The antibody Fv covered a patch of the bacterial cation tolerance protein CutA made up of two helical stretches, the loop following the second, and neighbouring strands bearing aromatic side chains.

Target sequence: MTDTAIVVLCAVGGRDEASGIARALVERRLAACVQMTPIESWYRWDGAVQHETEAMLHIKTMRSRFAQLCETIESLHSYDVPEIVALPITDASPRYLEWVRQSVC

Starting heavy and light chains: VH: EVQLVQSGAEVKKPGSSVKVSCKASGYTLTLSGISWVRQAPGQGLEWMGVISRSSGKTNYAQKFQGRVTITADESTSTAYMELSSLRSEDTAVYYCARRYKQRSEVKHYWGQGTLVTVSS VL: NFMLTQPHSVSESPGKTVTISCTRSSGSFDDGYLQWYQQRPGSAPTTVIYEKDKRASGVPDRFSGSIDSSSNSASLTISGLKTEDEADYYCQSFDIVDLERVFGGGTKLTVL

Predicted structure:
Amino acid sequence: MTDTAIVVLCAVGGRDEASGIARALVERRLAACVQMTPIESWYRWDGAVQHETEAMLHIKTMRSRFAQLCETIESLHSYDVPEIVALPITDASPRYLEWVRQSVC
Amino acid sequence: EVQLVQSGAEVKKPGSSVKVSCKASGYTLTLSGISWVRQAPGQGLEWMGVISRSSGKTNYAQKFQGRVTITADESTSTAYMELSSLRSEDTAVYYCARRYKQRSEVKHYWGQGTLVTVSS
Amino acid sequence: NFMLTQPHSVSESPGKTVTISCTRSSGSFDDGYLQWYQQRPGSAPTTVIYEKDKRASGVPDRFSGSIDSSSNSASLTISGLKTEDEADYYCQSFDIVDLERVFGGGTKLTVL
């Protein structure tokens, strides 16, 4: 199996917690880069549609790091069932891809 | 509705081990995320470790690394903390605790505490 | 590893306001990993404040939490003190490097 670059999406209830998770992932070399955007979320819960503001983490890493990245996020994340979803990076500029690979090596 | 109910007080000799249980009563709540905290007589709270919410991986305070083992049995809704090579300094009340959070729903659970007395 | 330092004790009269400090020796509280616990004599702890300034369910609004980033300290403030508030109070934060929770030494609140 060829190791591939991925982006991992992780929703977090607040900006402070999201910042802590982002720092931890980069410091542990589980991610090359983590970017944070504010989001709004709609979901069904307790019989009704709920609406909340959250933070989305966009995590650039390699597929081979995903299992350990999930474990680390779950140890830090306050949600019982956090959103952690990996999407493949189908194409990336070669120098950027090499930087991602080296950053999590 | 959901409660953490711990096993009863124990008296142990130095050098032995103790295993304290923590049962989640009510509906099934995953036992991943159970933390263990102890409190020696007249002293403050001391974090011992946690079992991860989904992976079952444990993280222990450095002070207890090598002596503490935290496990969970989901089939019985029971978490366990085992402390080996007991010393008199391990005399304490041992608590299990769990925080549940899913978006805006937040609940905090503490067990009633288990006194472990280590004496010769 | 870092330490959380709390005053050993504080006291104040009913109806007044008290503030309990919690100073972190290194790192910051900016990641939101700050909780406060109340422990009445002979009882298990209960959570009062989570995520630095959010009240746990059932906690009166006279309890509040805050952070001062410049001094790297957190505060639990209790206004309108009642005799039932007499308890030990502990702050807790998270060491994201070692994945350890760290408690402060605790503060005994006496309501005179």
């Amino acid at each position: 199996m060829t190791d591939t670059a991925i982006v991992v999406l992780c929703a977090v209830g607040g900006r402070d917690e999201a910042s802590g998770i982002a720092r931890a992932l980069v410091e542990r070399r589980l991610a090359a880069c983590v970017q944070m955007t504010p989001i709004e979320s709609w979901y069904r819960w307790d019989g009704a549609v709920q609406h909340e503001t959250e933070a989305m983490l966009h995590i650039k890493t390699m597929r081979s790091r995903f299992a350990q990245l999930c474990e680390t996020i779950e140890s830090l994340h306050s949600y019982d069932v956090p959103e952690i979803v990996a999407l493949p990076i189908t194409d990336a500029s070669p120098r950027y891809l090499e930087w991602v690979r080296q950053s999590v090596c | 509705e959901v409660q953490l109910v711990q096993s009863g007080a124990e008296v142990k000799k130095p050098g032995s081990s103790v295993k304290v249980s923590c049962k989640a009563s009510g509906y099934t709540l995953t036992l991943s995320g159970i933390s263990w905290v102890r409190q020696a007589p007249g002293q403050g709270l001391e974090w011992m470790g946690v079992i991860s919410r989904s992976s079952g991986k444990t993280n222990y305070a450095q002070k207890f690394q090598g002596r503490v083992t935290i496990t969970a049995d989901e089939s019985t809704s029971t978490a366990y903390m085992e402390l080996s090579s007991l010393r008199s300094e391990d005399t304490a009340v041992y608590y299990c605790a769990r925080r549940y959070k899913q978006r805006s729903e937040v609940k905090h659970y503490w067990g009633q505490g288990t006194l472990v007395t280590v004496s010769s | 590893n870092f330490m959380l330092t709390q005053p050993h004790s504080v006291s104040e009269s009913p109806g007044k306001t008290v503030t309990i400090s919690c100073t972190r020796s290194s790192g910051s509280f900016d990641d939101g990993y700050l909780q406060w616990y109340q422990q009445r004599p002979g009882s298990a702890p209960t959570t009062v404040i989570y995520e630095k300034d959010k009240r746990a369910s059932g906690v009166p609004d006279r309890f509040s939490g805050s952070i001062d980033s410049s001094s790297n300290s957190a505060s639990l403030t209790i206004s309108g003190l009642k005799t039932e508030d007499e308890a030990d109070y502990y702050c807790q934060s998270f060491d994201i490097v070692d994945l350890e929770r760290v408690f402060g030494g605790g503060t005994k609140l006496t309501v005179l």

Nothing here was measured: the structures were predicted, and every effect on binding was a computational judgement of the modelled interface. Numbering runs sequentially along each chain. Each step was compared with the parent, the best design up to that point.

## Step 1: Heavy-chain 103 and 105

Predicted binding deteriorated sharply after heavy-chain Arg103→Gly and Glu105→Asp. The arginine had lain against target Tyr43 and Tyr79 and paired with Glu54, while the glutamate had rested on target Trp45. The variant could not be placed reliably, and neither swap could be blamed alone.

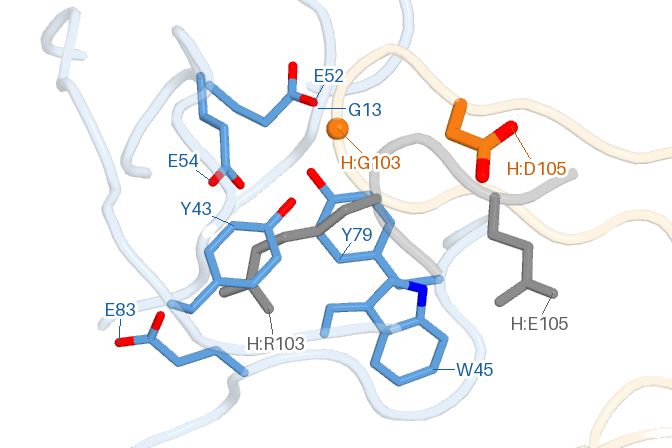
Heavy-chain Arg103→Gly and Glu105→Asp, with old side chains gray, new ones orange, and target residues including Tyr43, Trp45 and Glu54 blue. These views use one predicted model apiece and draw its polar contacts as dashes; some don't hold up in repeat predictions, and the text doesn't count them.

## Step 2: Heavy-chain 102

Here the swap was heavy-chain Gln102→Tyr, and modelled binding was diminished. Glutamine had touched target Val81 and hydrogen-bonded to the backbone of Asp80 and Val81. A bulky ring probably could not replace that amide, though no dependable pose emerged.

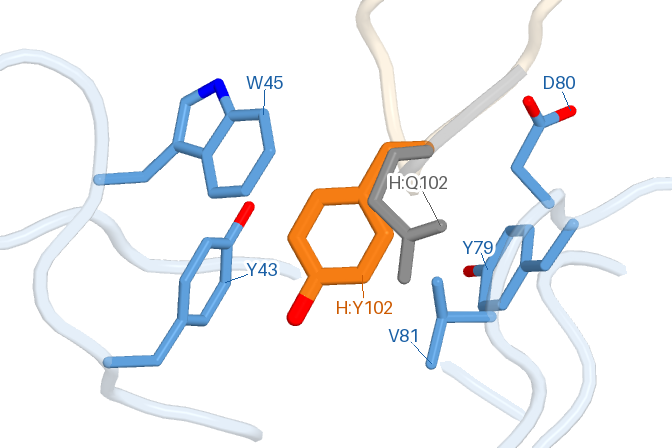
Heavy-chain Gln102→Tyr near target Tyr79, Asp80 and Val81.

## Step 3: Both CDR3 loops

Upon heavy-chain Arg103→Leu and light-chain Leu99→Ile, the complex was predicted to form far less readily. Leucine could not keep the arginine's salt bridge to target Glu54, and the light-chain swap may have disturbed packing against target Arg28 and Leu76. An uncertain pose left the cause unresolved.

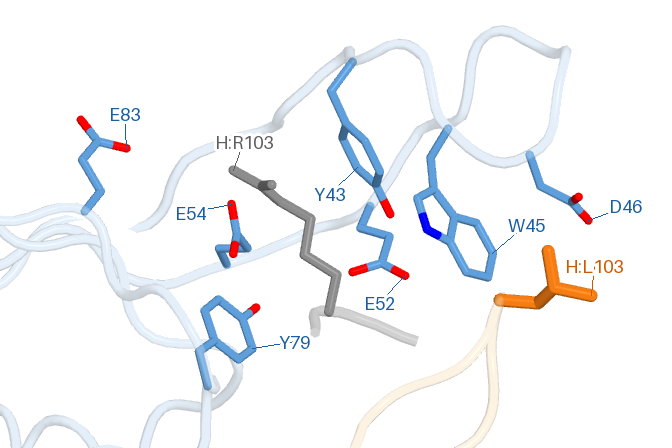
Heavy-chain Arg103→Leu, laid onto the parent's pose, near target Tyr43, Glu54 and Tyr79.

## Step 4: Heavy-chain 103

Computed binding improved after heavy-chain Arg103→Tyr. Tyrosine gave up the salt bridge but packed against target Tyr43, Glu54 and Tyr79, suggesting that this aromatic corner suited a ring better than a charge. This variant became the parent.

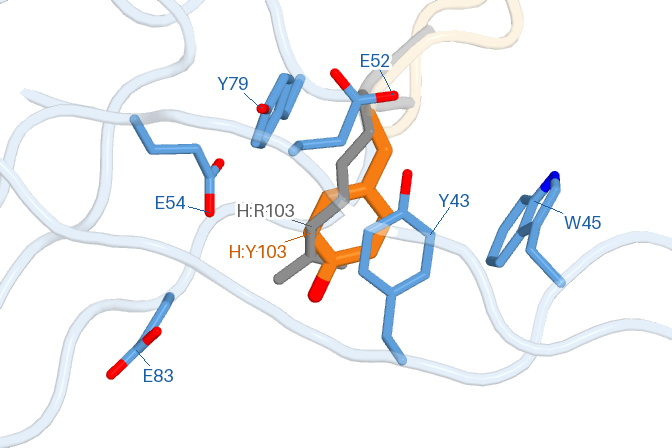
Heavy-chain Arg103→Tyr among target Tyr43, Glu54 and Tyr79.

## Step 5: Light-chain 30 and 97

Next came light-chain Asp30→Ser and Val97→Ile, which left predicted binding essentially unaffected. Position 30 only grazed target Asp16 either way, and position 97 bonded to target Arg28 through its own backbone, which either residue could supply. Neither swap was kept.

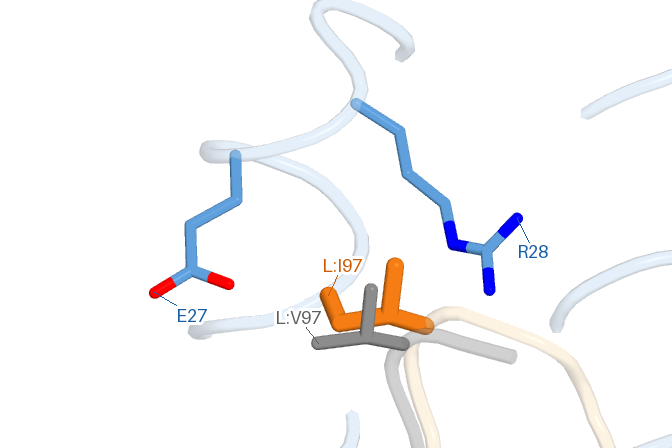
Light-chain Val97→Ile beside target Glu27 and Arg28.

## Step 6: CDR-H1 and CDR-L3

With heavy-chain Gly33→Lys and light-chain Phe94→Ile, the complex was expected to form more readily. Where glycine had made no steady contact, lysine lay against target Ser75 and hydrogen-bonded to the backbone of Glu74 and His77. Carbonyls at the end of a helix are natural partners for its amine. Isoleucine largely gave up the phenylalanine's packing on target Leu76, so lysine seemed the likelier contributor, although it was not tested alone. Both were carried forward.

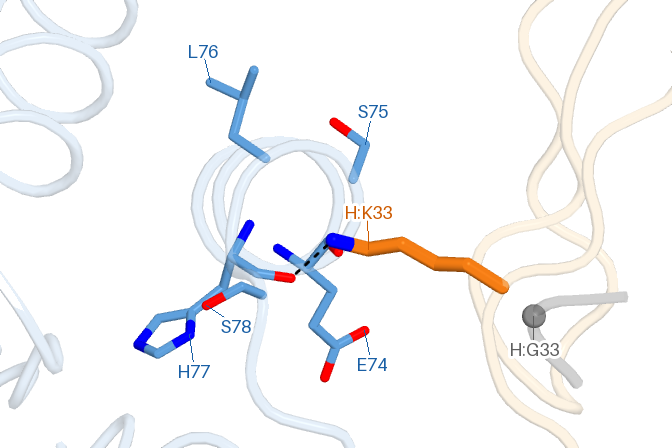
Heavy-chain Gly33→Lys beside target Glu74, Ser75 and His77.

## Step 7: CDR-H3 and CDR-L3

Predicted binding remained comparable after heavy-chain Ser104→Gly and light-chain Leu99→Arg. Glycine lost a hydrogen bond to target Glu52. Arginine kept the contact with target Leu76 and added bonds to Glu71 and Ser75, but approached the positive Arg28. Gains and costs may have cancelled, and the parent stood.

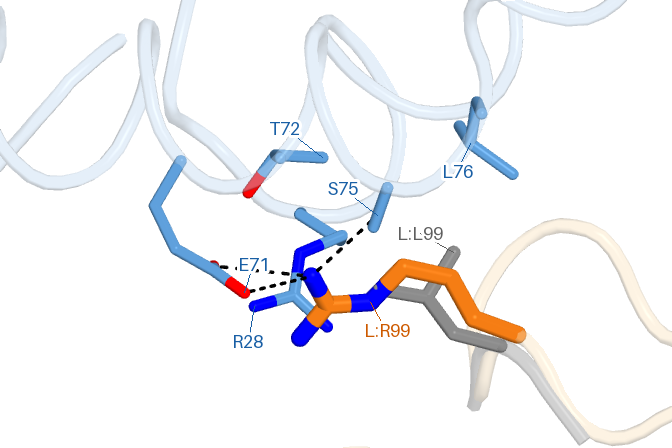
Light-chain Leu99→Arg among target Arg28, Glu71, Ser75 and Leu76.

## Step 8: Heavy-chain 52 and 57

The swaps here were heavy-chain Ser52→Ile and Lys57→Thr, and modelled binding was enhanced. The old side chains had only brushed the target helix. Isoleucine now packed against its Glu74 and Ser75, while threonine touched and hydrogen-bonded to its Glu71. The closer fit plausibly explained the gain, and both entered the parent.

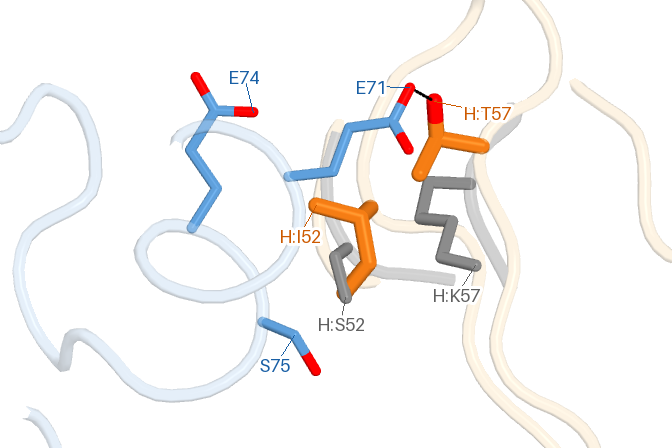
Heavy-chain Ser52→Ile and Lys57→Thr along target Glu71, Glu74 and Ser75.

## Step 9: CDR-H2 and CDR-L3

Upon heavy-chain Arg53→Lys and light-chain Ile96→Leu, the complex was predicted to form less readily. Lysine did not maintain the salt bridge to target Glu74. Leucine still met target Gly20 and Leu76 but lost Arg23 and Ala24. Both conservative swaps thus shed contacts, and the pair was dropped.

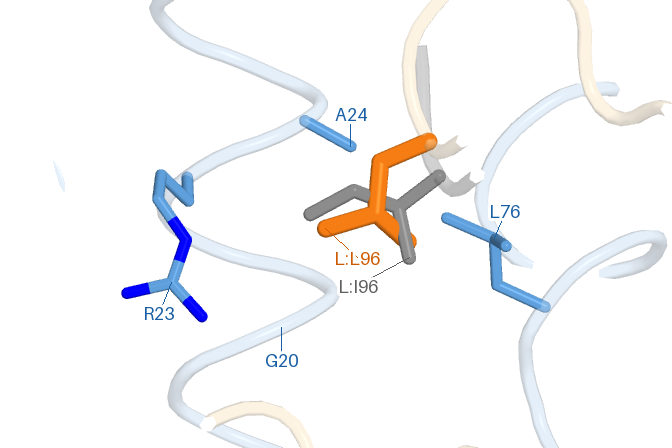
Light-chain Ile96→Leu near target Gly20, Arg23, Ala24 and Leu76.

## Step 10: CDR-H3 and CDR-L1

Heavy-chain Arg98→Tyr came with light-chain Asp31→Tyr, and computed binding was little affected. The heavy-chain salt bridge to target Asp80 became a hydrogen bond. The light-chain tyrosine turned glancing contacts into packing on target Ser19, Gly20 and Arg23, with a hydrogen bond to the last. One change perhaps offset the other, and neither was retained.

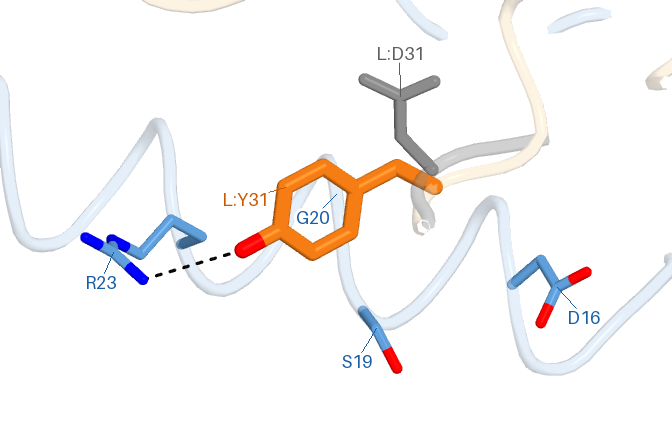
Light-chain Asp31→Tyr beside target Ser19, Gly20 and Arg23.

## Step 11: Both CDR2 loops

Predicted binding deteriorated after heavy-chain Ile52→His and light-chain Glu51→Ser. Histidine kept the packing on target Ser75 but not Glu74. Serine removed a negative charge near target Glu17, yet any relief was apparently insufficient. The parent stayed.

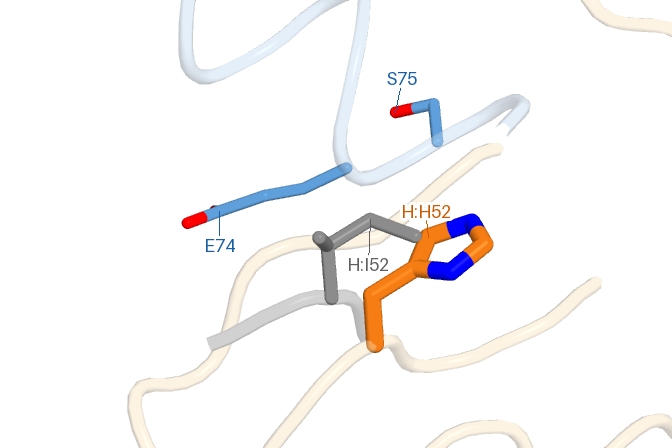
Heavy-chain Ile52→His beside target Glu74 and Ser75.

## Step 12: Heavy-chain 103, light-chain 99

With heavy-chain Tyr103→Gly and light-chain Leu99→Gly, the complex was expected to form about as readily. The tyrosine's packing gave way to a backbone hydrogen bond with target Tyr79, and the leucine's contacts with target Arg28, Ser75 and Leu76 vanished. New bonds from heavy-chain Tyr100 and Gln102 to target Trp45 and Tyr43 may have compensated, but the contacts did not fully explain the contrast with step 1. The parent was unchanged.

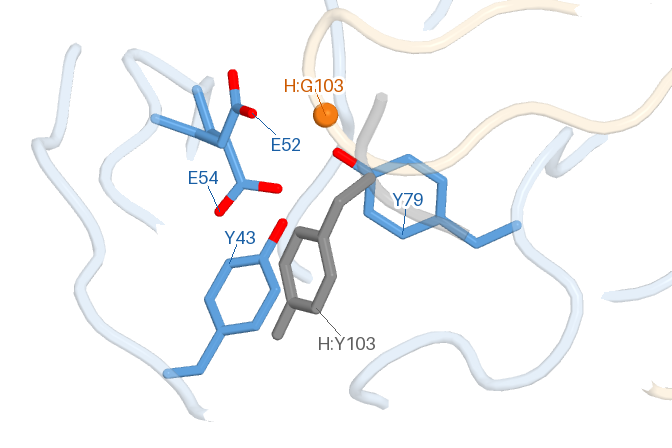
Heavy-chain Tyr103→Gly near target Tyr43, Glu54 and Tyr79.

## Step 13: Light-chain 97

The lone swap was light-chain Val97→Trp, which diminished modelled binding. Its contacts with target Glu27 and Arg28 persisted, but heavy-chain Asn59 and light-chain Leu99 and Arg101 all lost interactions with target Ser75. The large ring may have shifted its neighbours, and valine stayed.

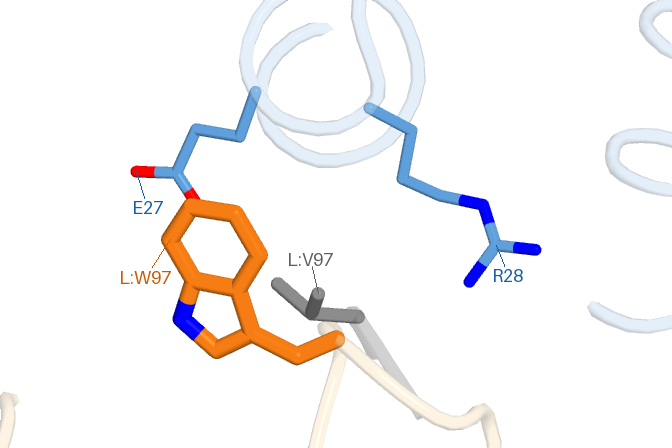
Light-chain Val97→Trp beside target Glu27 and Arg28.

## Step 14: Heavy-chain 100 and 101

Upon heavy-chain Tyr100→Leu and Lys101→Asp, the complex was predicted to form less readily. Leucine scarcely reached target Asp80, where the ring had rested. Aspartate still lay on target Ser78 and Tyr79 but lost the backbone pairing with Asp80, whose charge may also have repelled it. Both were discarded.

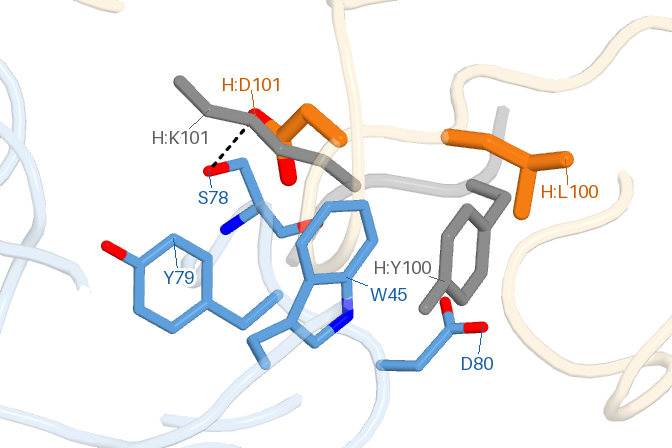
Heavy-chain Tyr100→Leu and Lys101→Asp along target Ser78, Tyr79 and Asp80.

## Step 15: Heavy-chain 105, light-chain 101

Computed binding improved after heavy-chain Glu105→Thr and light-chain Arg101→His. Threonine kept the glutamate's hydrogen bond to target Trp45 and added packing against it, while histidine gave up the arginine's bonds to target Ser75. Elsewhere, heavy-chain Ser32 gained a bond to target Asp80, so the benefit may have been partly indirect. Both swaps were carried forward.

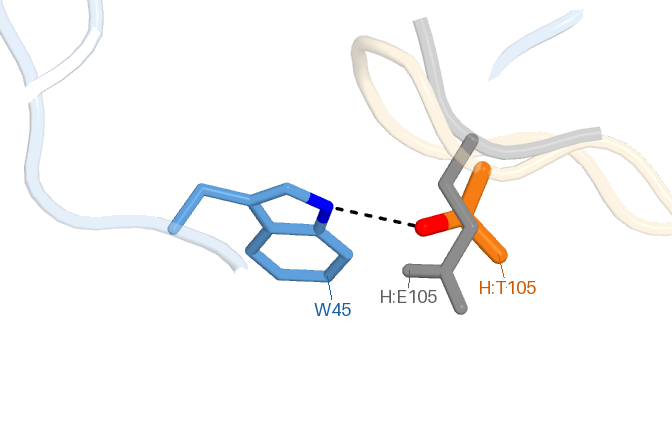
Heavy-chain Glu105→Thr beside target Trp45.

## Step 16: CDR-H2 and CDR-L1

This step combined heavy-chain Arg53→Leu with light-chain Tyr33→Asn, and predicted binding was diminished. Arginine had formed salt bridges with target Glu71 and Glu74, while tyrosine had touched target Glu17 and Leu76 and bonded to the latter's backbone. Neither shorter replacement held a steady contact, and neither was kept.

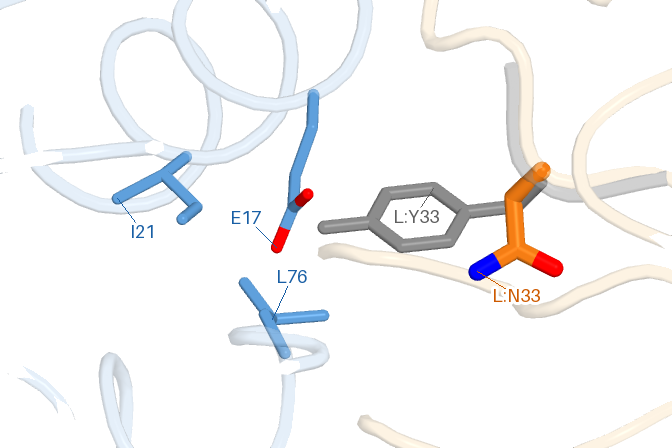
Light-chain Tyr33→Asn near target Glu17, Ile21 and Leu76.

## Step 17: Light-chain 94

Upon light-chain Ile94→Tyr, the complex was expected to form less readily. Where isoleucine had hardly reached the target, tyrosine packed against its Leu76 and bonded to its Ser75 backbone. However, heavy-chain Arg53 lost contacts with target Glu71 and Glu74, as did light-chain Tyr33 with target Glu17. The ring seemed to cost more elsewhere than it gained locally, and isoleucine remained.

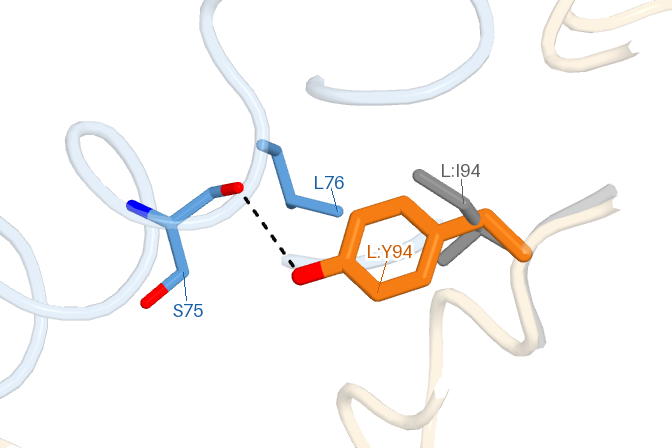
Light-chain Ile94→Tyr beside target Ser75 and Leu76.

## What the target wanted

The best design came from step 15, with a confidently modelled interface and far better predicted binding than the start. It carried heavy-chain Lys33, Ile52, Thr57, Tyr103 and Thr105, and light-chain Ile94 and His101.

Final sequences: VH: EVQLVQSGAEVKKPGSSVKVSCKASGYTLTLSKISWVRQAPGQGLEWMGVIIRSSGTTNYAQKFQGRVTITADESTSTAYMELSSLRSEDTAVYYCARRYKQYSTVKHYWGQGTLVTVSS VL: NFMLTQPHSVSESPGKTVTISCTRSSGSFDDGYLQWYQQRPGSAPTTVIYEKDKRASGVPDRFSGSIDSSSNSASLTISGLKTEDEADYYCQSIDIVDLEHVFGGGTKLTVL

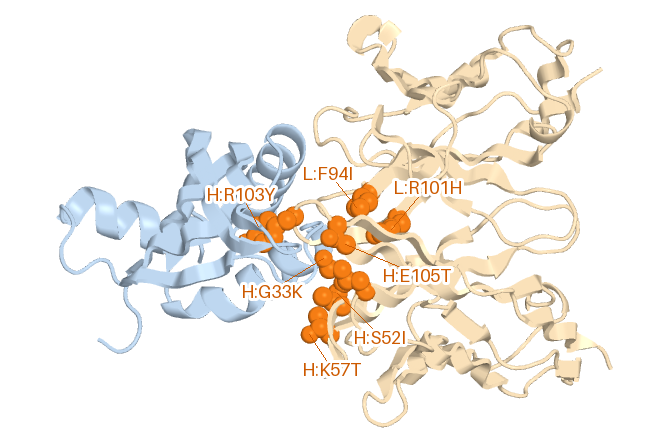
The final complex, with the target pale blue, the binder pale orange, and side chains differing from the start as orange spheres.

The predictions favored a heavy chain that gripped the target from Glu71 to Val81, often by its backbone. Along the helix, that meant long positive side chains at heavy-chain 33 and 53 and compact branched ones at 52 and 57. Along the loop, it meant keeping heavy-chain Tyr100, Lys101 and the amide of Gln102. The target's aromatic patch suited heavy-chain Tyr103 and Thr105, although the ring was dispensable in one pairing. Around target Leu76, the models favored light-chain Tyr33 and Ile96, while light-chain 99 tolerated very different residues.

The predictions disfavored tyrosine at heavy-chain 102 or light-chain 94, tryptophan at light-chain 97, and pairs that shortened heavy-chain Arg53 or put an acid beside target Asp80. Preferences drawn from paired swaps remained tentative, and added contacts alone did not ensure better predicted binding.